# Designing a minibinder against a DUF1488 family protein from Sphingomonas gei

The target is a DUF1488 family protein from Sphingomonas gei, or possibly one domain of it: MTADQLEIDTRSVFDNIDARQVEFEAEVDGDDYQFAVQYSVLEALTGEAPDGDAEIKFNQMIDAVKDASLAALSRDSDREIIVVSENDLDQ

The starting design is a helical minibinder of 76 residues: PSVPQIARTLLYTLLHLKYAIIFLKRLRKRLARARAAGAGEGEIREIERKIREAERTVEAKAREAQRVYNELIRNL

Predicted structure:
Amino acid sequence: MTADQLEIDTRSVFDNIDARQVEFEAEVDGDDYQFAVQYSVLEALTGEAPDGDAEIKFNQMIDAVKDASLAALSRDSDREIIVVSENDLDQ
Amino acid sequence: PSVPQIARTLLYTLLHLKYAIIFLKRLRKRLARARAAGAGEGEIREIERKIREAERTVEAKAREAQRVYNELIRNL
């Protein structure tokens, strides 16, 4: 079984400054999911907290973001929004 | 509230409505797969319960989106 391909809808990418997360829609194994990558994940990946540039950092680290997103999904897929936290960076 | 603030609220309300719709669609697919796999009555009822909750959420968020839209128009 492979749930290892996460196909991001690039038009869905939204920097939710109020919630301090970058939100996006992606397809995994034929199902659509909504993800939220916390700013702390982007800070851990880039070394700097997002400051108006969260989408840039998201795109810079997209492969790591996809891997963390799949980890978060495998941890708990039964939610309206799959929140990706720093815990999902470590396998 | 100002027009830009109402418009921002509408944007977030519509995004949350979209999220609820995506979740509902996923639950409906889960139910179809469970039925095809011959899942037990308890599992089917639990998925159906979640679907009913998700449907109510979609309806509530759709009503809220309409309310915020009407407020926006009133303030133009």

The site is strongly acidic. The target's strands contribute F14, E23, E25 and D31 to Q34, and its loops add G30 and S77 to I81. All structures and binding effects described here are computational predictions, not measurements.

The binder meets this surface mainly through helix 1. Its Y12 and L15 lie against the target's F14, and its Y19, I22 and F23 cover the middle of the site. Its R26 rests against the target's D31 and Y33 while hydrogen bonding to the backbone of D32, S77 and R79. The binder's R8, K18, R30 and R33, with K50 from helix 2, form salt bridges to target carboxylates.

Each variant mutates the current lead, initially the starting design, and is compared with it.

## I22N, F23Y and R26N

The first variant combines I22N, F23Y and R26N, all in helix 1, and comes out behind in the prediction. The binder's Y23 keeps its loop contacts and adds a hydrogen bond to the target's D78, but N22 only grazes the E25 and D32 that isoleucine covered. N26, short and neutral, retains just the hydrogen bond to the target's D32 backbone. The losses presumably outweigh the gain.

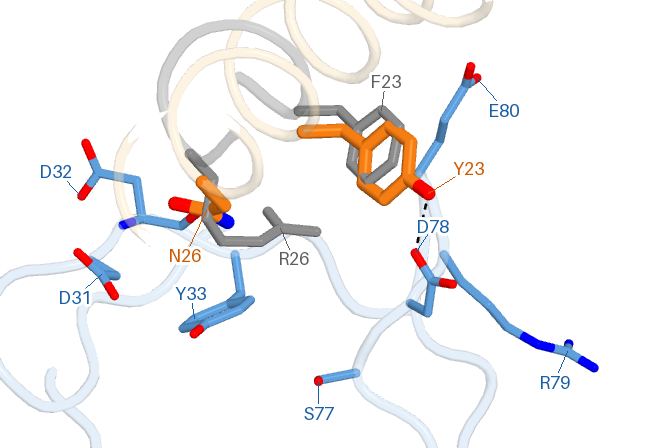
R26N and F23Y near the target's D31 to Y33 and S77 to E80, with old side chains gray, new ones orange and target residues blue. In every panel, a dashed line is a polar contact in that particular model; the text follows the consensus of the predictions, so the two can differ.

## L15K and R26N

Pairing L15K with R26N is expected to reduce affinity. The binder's K15 lies against the target's F14, as leucine did, and its K25 gains a salt bridge to the target's D32. However, N26 again lets go of the target's S77 and R79 backbone, making the missing arginine the likelier cause.

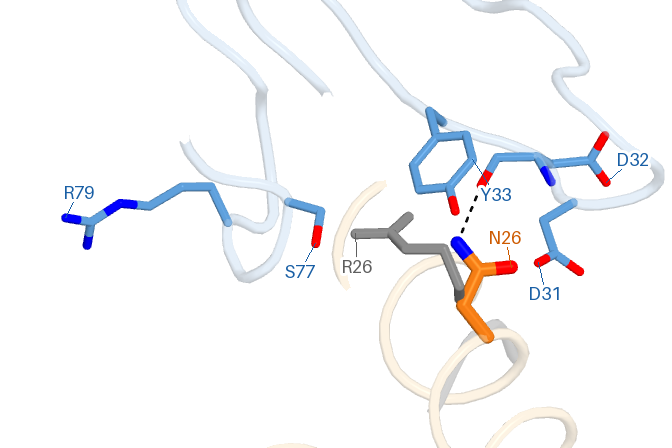
R26N beside the target's D31, D32, Y33, S77 and R79.

## I22N, R26N and T57V

With I22N, R26N and the helix 2 mutation T57V, the design underperforms in silico. Binder position 57 only brushes the target's E80 with either side chain, and N22 again makes little contact. N26 touches the target's D31 and bonds to the D32 backbone, but does not span the gap to the S77 loop. The starting design remains the current lead.

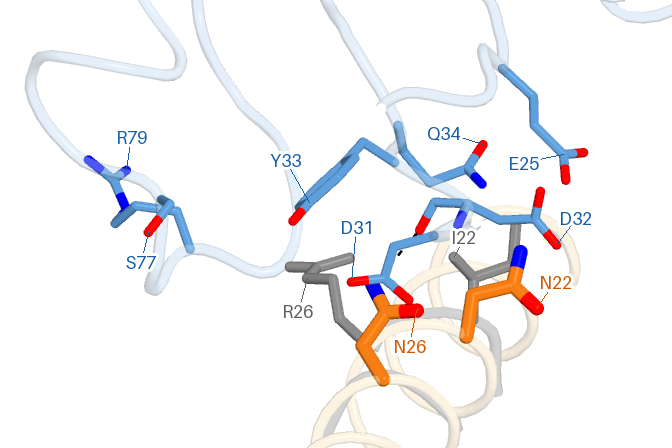
R26N and I22N with target residues including E25, D32, Y33 and S77.

## Y12H, A20S and R30K

The helix 1 mutations Y12H, A20S and R30K are together expected to enhance affinity. Where alanine hardly reached the target's E80, the S20 hydroxyl hydrogen bonds to it, and K61 in the binder's helix 2 gains a salt bridge to the same carboxylate. K30 preserves the salt bridge to the target's D78, while H12 leaves the target's F14 and just grazes N16.

Engaging E80 is a plausible source of the gain, although no mutation is tested alone. All three are carried forward.

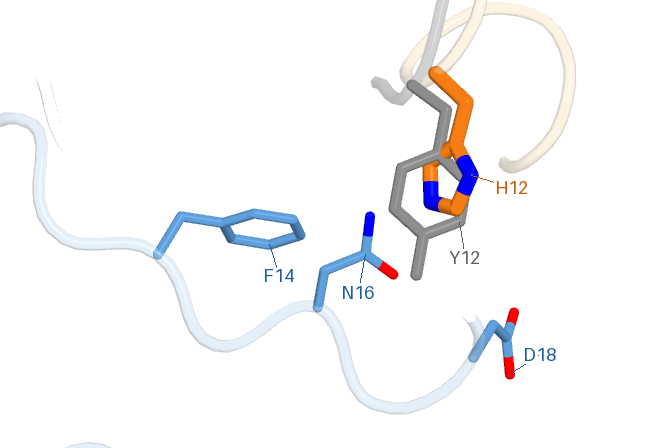
Y12H near the target's F14, N16 and D18.

## L15K and H16L

L15K returns, now alongside H16L, and the variant outperforms the current lead in silico. The binder's K15 trades leucine's contact with the target's F14 for a salt bridge to E23, while the binder's Y19 shifts its hydrogen bond from the target's E23 to E25. L16 has no lasting contact, where histidine only skimmed the target's I81.

Another positive charge suits this acidic surface, but L15K formed no such bridge in the earlier variant with R26N, so its value may depend on context. Both mutations join the current lead.

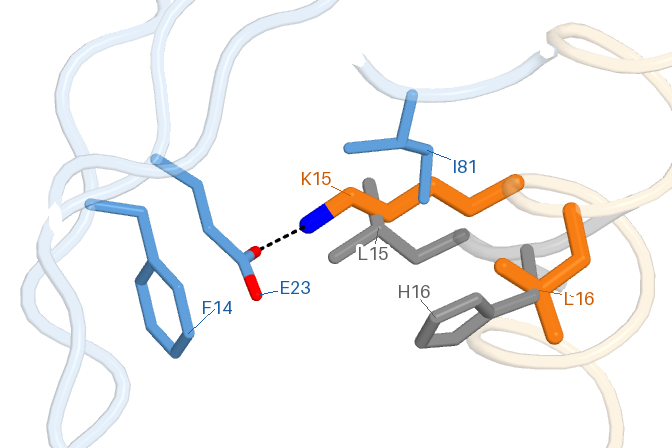
L15K and H16L with the target's F14, E23 and I81.

## Y19R and F23W

Introducing Y19R and F23W puts the design behind in the prediction. R19 forms a salt bridge to the target's E23 but gives up tyrosine's contacts with E25 and I81. W23 covers the same loop residues as phenylalanine, yet the binder's S20 loses its bond to the target's E80, and its R26 loses the target's D31 and D32. The larger side chains may be unsettling their neighbours.

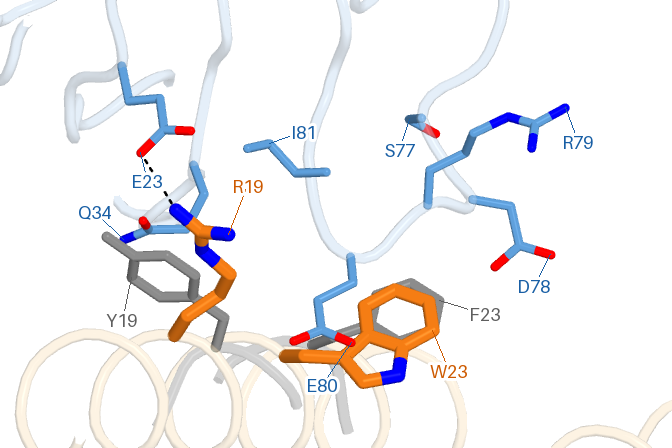
Y19R and F23W beside the target's E23, Q34 and S77 to I81.

## K18A and Y19S

Shortening two helix 1 side chains through K18A and Y19S is expected to lower affinity. A18 cannot keep lysine's salt bridge to the target's E25. S19 has a hydroxyl but lacks tyrosine's reach, so it also misses E25 and only brushes the target's Q34, E80 and I81. Releasing E25 and uncovering the adjacent surface probably both matter.

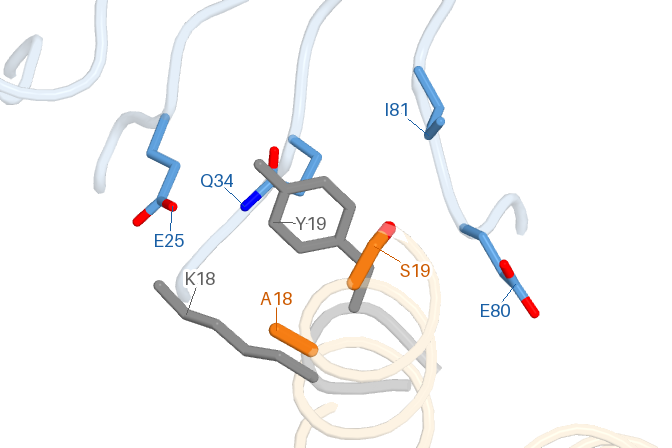
Y19S and K18A opposite the target's E25, Q34, E80 and I81.

## R33G and K61M

The variant carrying R33G in helix 1 and K61M in helix 2 underperforms in silico. Each mutation removes a salt bridge, to the target's D31 and E80 respectively, and neither replacement makes lasting contact. The binder's S20 and R26 also shed contacts. These outer charges may help seat the centre of the interface, though glycine could also weaken the helix.

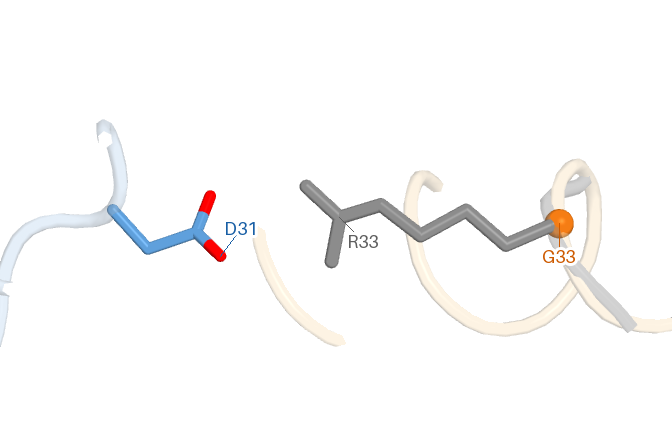
R33G next to the target's D31.

## K15F and K18H

K15F with K18H comes out behind the current lead in the prediction. F15 drops the salt bridge to the target's E23 and finds no stable contact, even with the target's F14 nearby. H18 offers the target's E25 a hydrogen bond in place of a salt bridge, and the binder's Y19 disengages from E25. These glutamates appear better served by lysines than by rings.

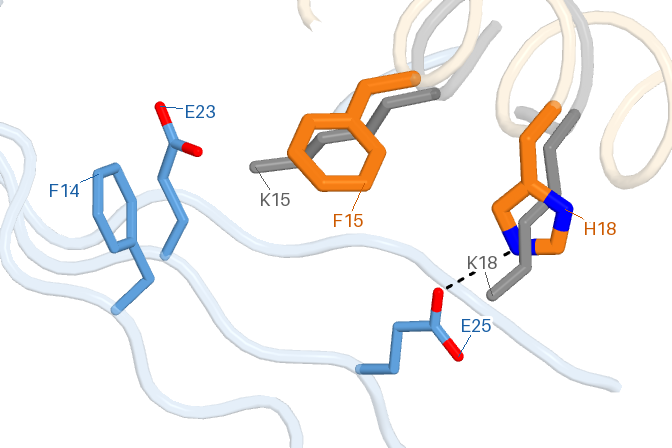
K18H and K15F with the target's F14, E23 and E25.

## F23L and R26Q

Combining F23L and R26Q is expected to reduce affinity sharply. The complex cannot be modelled reliably, so only the former contacts offer clues. Leucine has less surface than the ring that lay along the target's D78 to E80, and glutamine lacks the charge and reach that let arginine connect strand and loop.

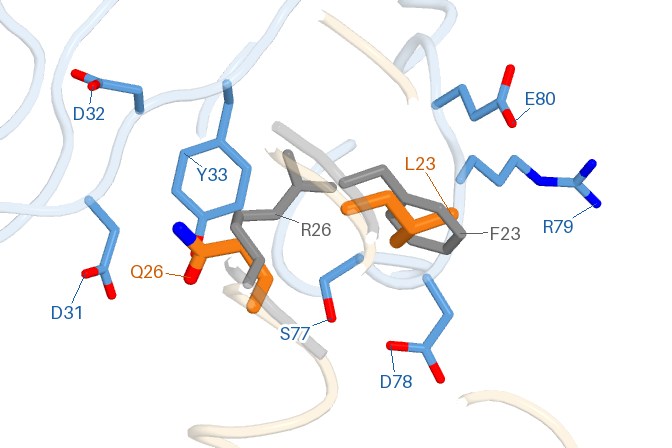
R26Q and F23L with the target's D31 to Y33 and S77 to E80.

## Y19M, F23W and K30R

With Y19M, F23W and K30R, the design falls far behind in the prediction. M19 still touches the target's Q34 and I81 but loses E25. W23 and R30 preserve their predecessors' contacts. Elsewhere in the binder, K15, K18 and I22 gain some packing while R26 and K50 lose some. These modest shifts do not fully explain so large a drop.

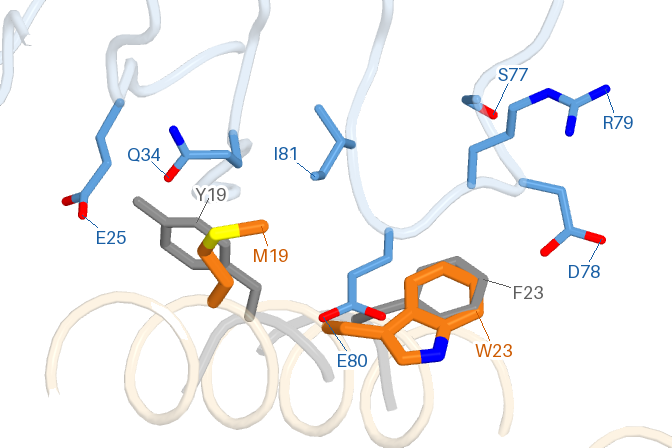
F23W and Y19M near the target's E25, Q34 and S77 to I81.

## R26K, K30Q and R33Q

R26K, K30Q and R33Q together underperform by a wide margin in silico, and the binder's placement becomes uncertain. The glutamines remove charges that paired with the target's D78 and D31. K26 stays positive, but its single amino group is probably a poor substitute for a guanidinium that can hydrogen bond in several directions.

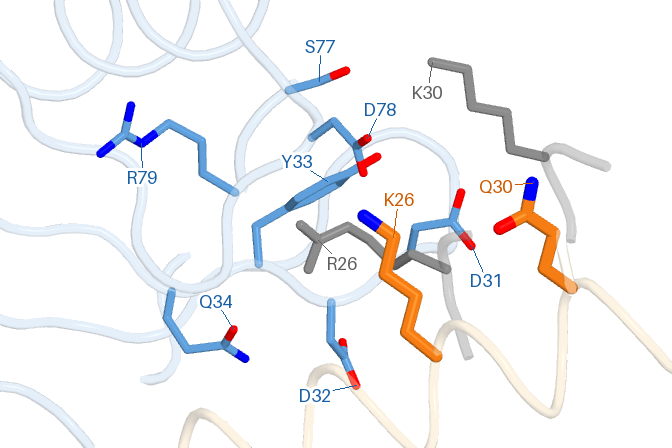
R26K and K30Q with the target's D31 to Q34 and S77 to R79.

## Y19F and R26Q

A large loss of affinity is predicted for Y19F with R26Q, and no dependable binding mode emerges. F19 lacks the hydroxyl that bonded to the target's E25, and Q26 replaces the arginine that held the target's backbone. R26Q has now accompanied steep drops with different partners, which casts suspicion on it and leaves the hydroxyl's own value unresolved.

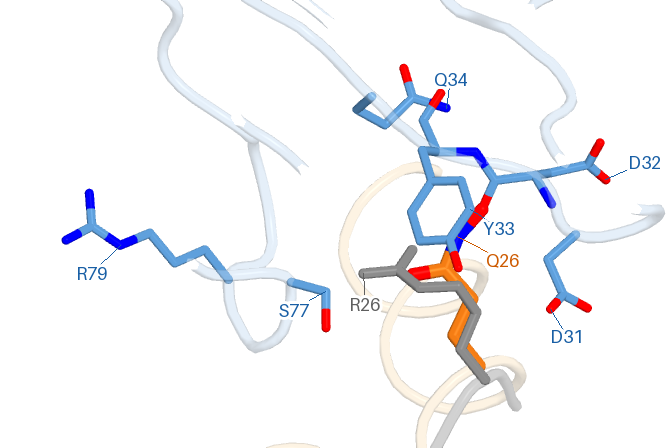
R26Q beside the target's D31 to Q34, S77 and R79.

## R26Y and K29E

The R26Y and K29E variant comes out far behind in the prediction, with no trustworthy model of the complex. In the current lead, K29 forms a salt bridge with the target's D31, so glutamate would bring like charges together. A rigid, neutral tyrosine is also unlikely to reproduce the backbone bonds of the binder's R26.

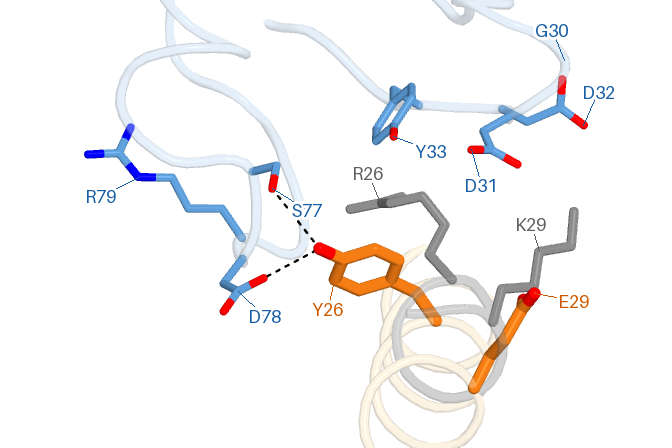
R26Y and K29E with the target's G30 to Y33 and S77 to R79.

## F23M, R26M and T57N

F23M, R26M and T57N are expected to weaken binding greatly, and the docking is again uncertain. Methionine is long, but it offers neither a flat ring at binder position 23 nor side-chain hydrogen bond donors at position 26. T57 hardly touched the target's E80, so the helix 1 mutations seem the likelier causes.

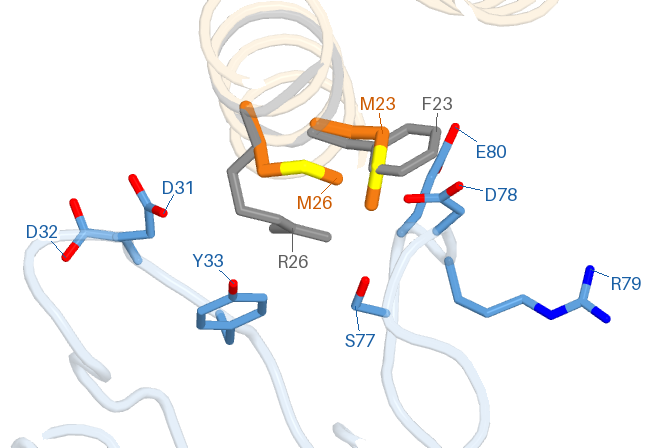
R26M and F23M, with the variant laid onto the earlier design's pose, near the target's D31 to Y33 and S77 to E80.

## R26K, K29I and R33S

The combination of R26K, K29I and R33S underperforms heavily in silico and yields no reliable arrangement. The binder's K29 and R33 both paired with the target's D31, which neither isoleucine nor serine can do through charge. Retaining a positive residue at binder position 26 is not enough to compensate.

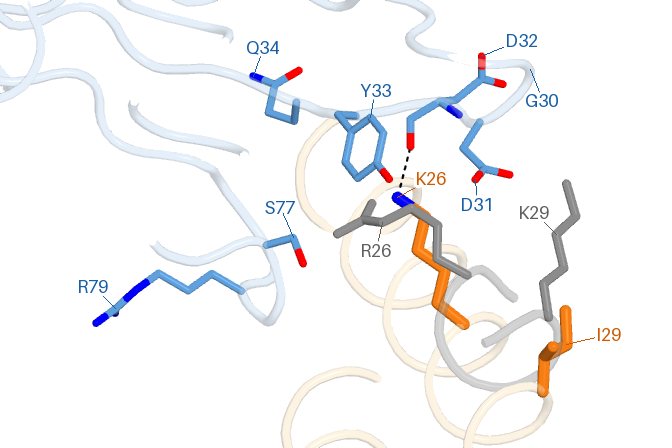
R26K and K29I beside the target's G30 to Q34, S77 and R79.

## Y19H, I22A and K50Y

Y19H and I22A, with K50Y in helix 2, are expected to reduce affinity. H19 keeps a hydrogen bond to the target's E25 and contact with Q34, but loses I81. A22 scarcely reaches the target's D32, and Y50 forfeits the salt bridge to D78. The binder's R26 and R33 also release the target's S77 and D31 respectively, suggesting a generally looser fit.

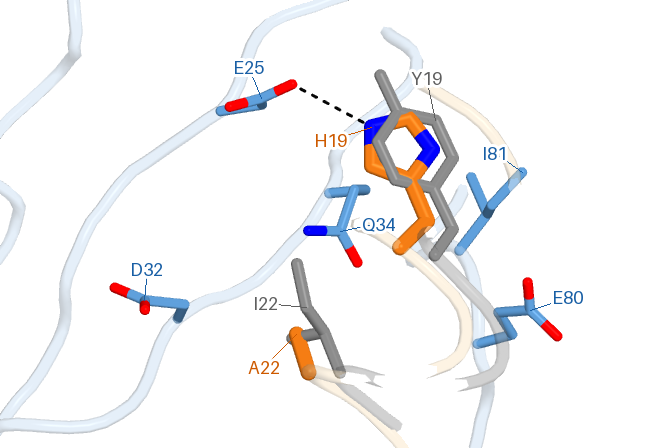
Y19H and I22A with the target's E25, D32, Q34, E80 and I81.

## K15R, K18D and Y19H

Together, K15R, K18D and Y19H come out behind in the prediction. Although still positive, R15 lies against the target's F14 instead of pairing with E23. D18 brings a negative charge near the target's E25 and makes no lasting contact, while H19 touches Q34 and I81 but misses E25. Leaving both glutamates without these partners is the probable cost.

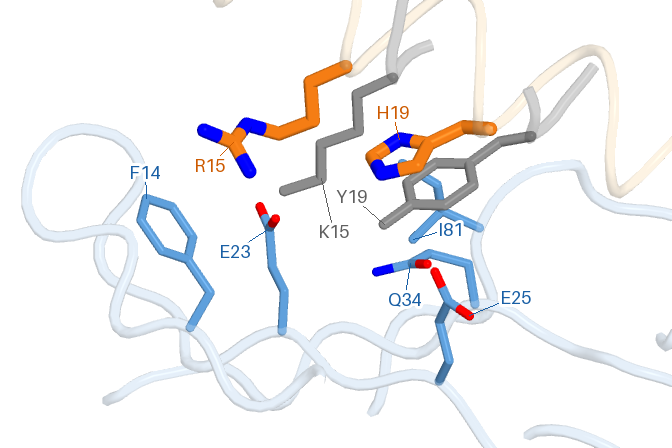
Y19H and K15R near the target's F14, E23, E25, Q34 and I81.

## F23L and R26Y

With F23L and R26Y, predicted affinity drops substantially. The binder is modelled in a different position, with L23 against the target's L45, and Y26 touching A64 and hydrogen bonding to D67. The move suggests that phenylalanine and arginine help specify the original site, and that the new contacts are a poor exchange.

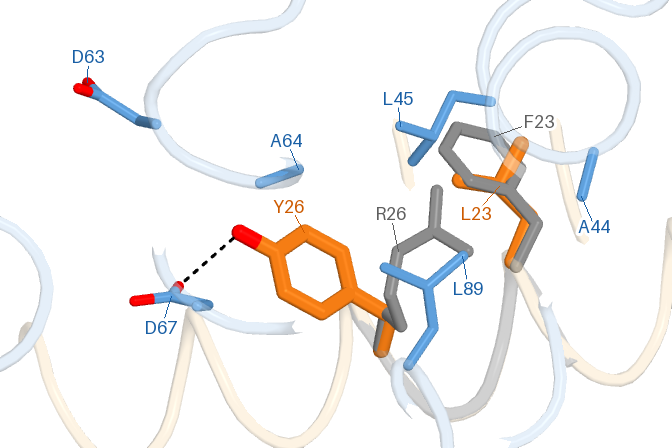
R26Y and F23L, with the old binder laid onto the new pose, near target residues including L45, A64 and D67.

## What the predictions favor on this target

The best design overall carries Y12H, L15K, H16L, A20S and R30K. It comes out far ahead of the start in the prediction, with a confidently modelled interface: PSVPQIARTLLHTLKLLKYSIIFLKRLRKKLARARAAGAGEGEIREIERKIREAERTVEAKAREAQRVYNELIRNL

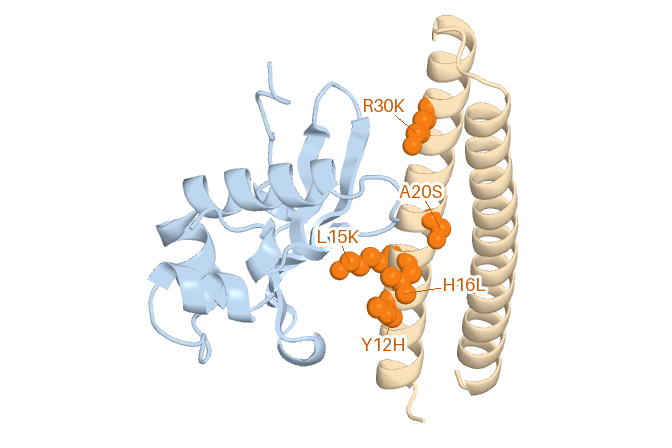
The final complex, with the target pale blue, the binder pale orange and side chains that differ from the start as orange spheres.

At the centre, the predictions favor arginine at binder position 26, linking the backbone of the target's D32 to that of S77 and R79. Every variant replacing it falls behind, although each also carries other mutations. Around it, the binder's Y19 supplies both a broad ring and a hydroxyl that reaches the target's E25, F23 lies along the target's D78 to E80, and I22 covers the target's D32.

Around this core, the predictions favor positive side chains matched to particular carboxylates. The binder's K15 pairs with the target's E23, K18 with E25, K29 and R33 with D31, K30 and K50 with D78, and K61 with E80. A small hydrogen bond donor, the binder's S20, also engages that E80.

They disfavor acidic residues facing this site, removal of those salt bridges, shorter side chains at binder positions 19 and 22, and tryptophan at 23. Charge alone does not seem sufficient, since variants with arginine at 15 or 19, or lysine at 26, all lose ground in silico. Each side chain also appears to need the right reach and shape for its partner.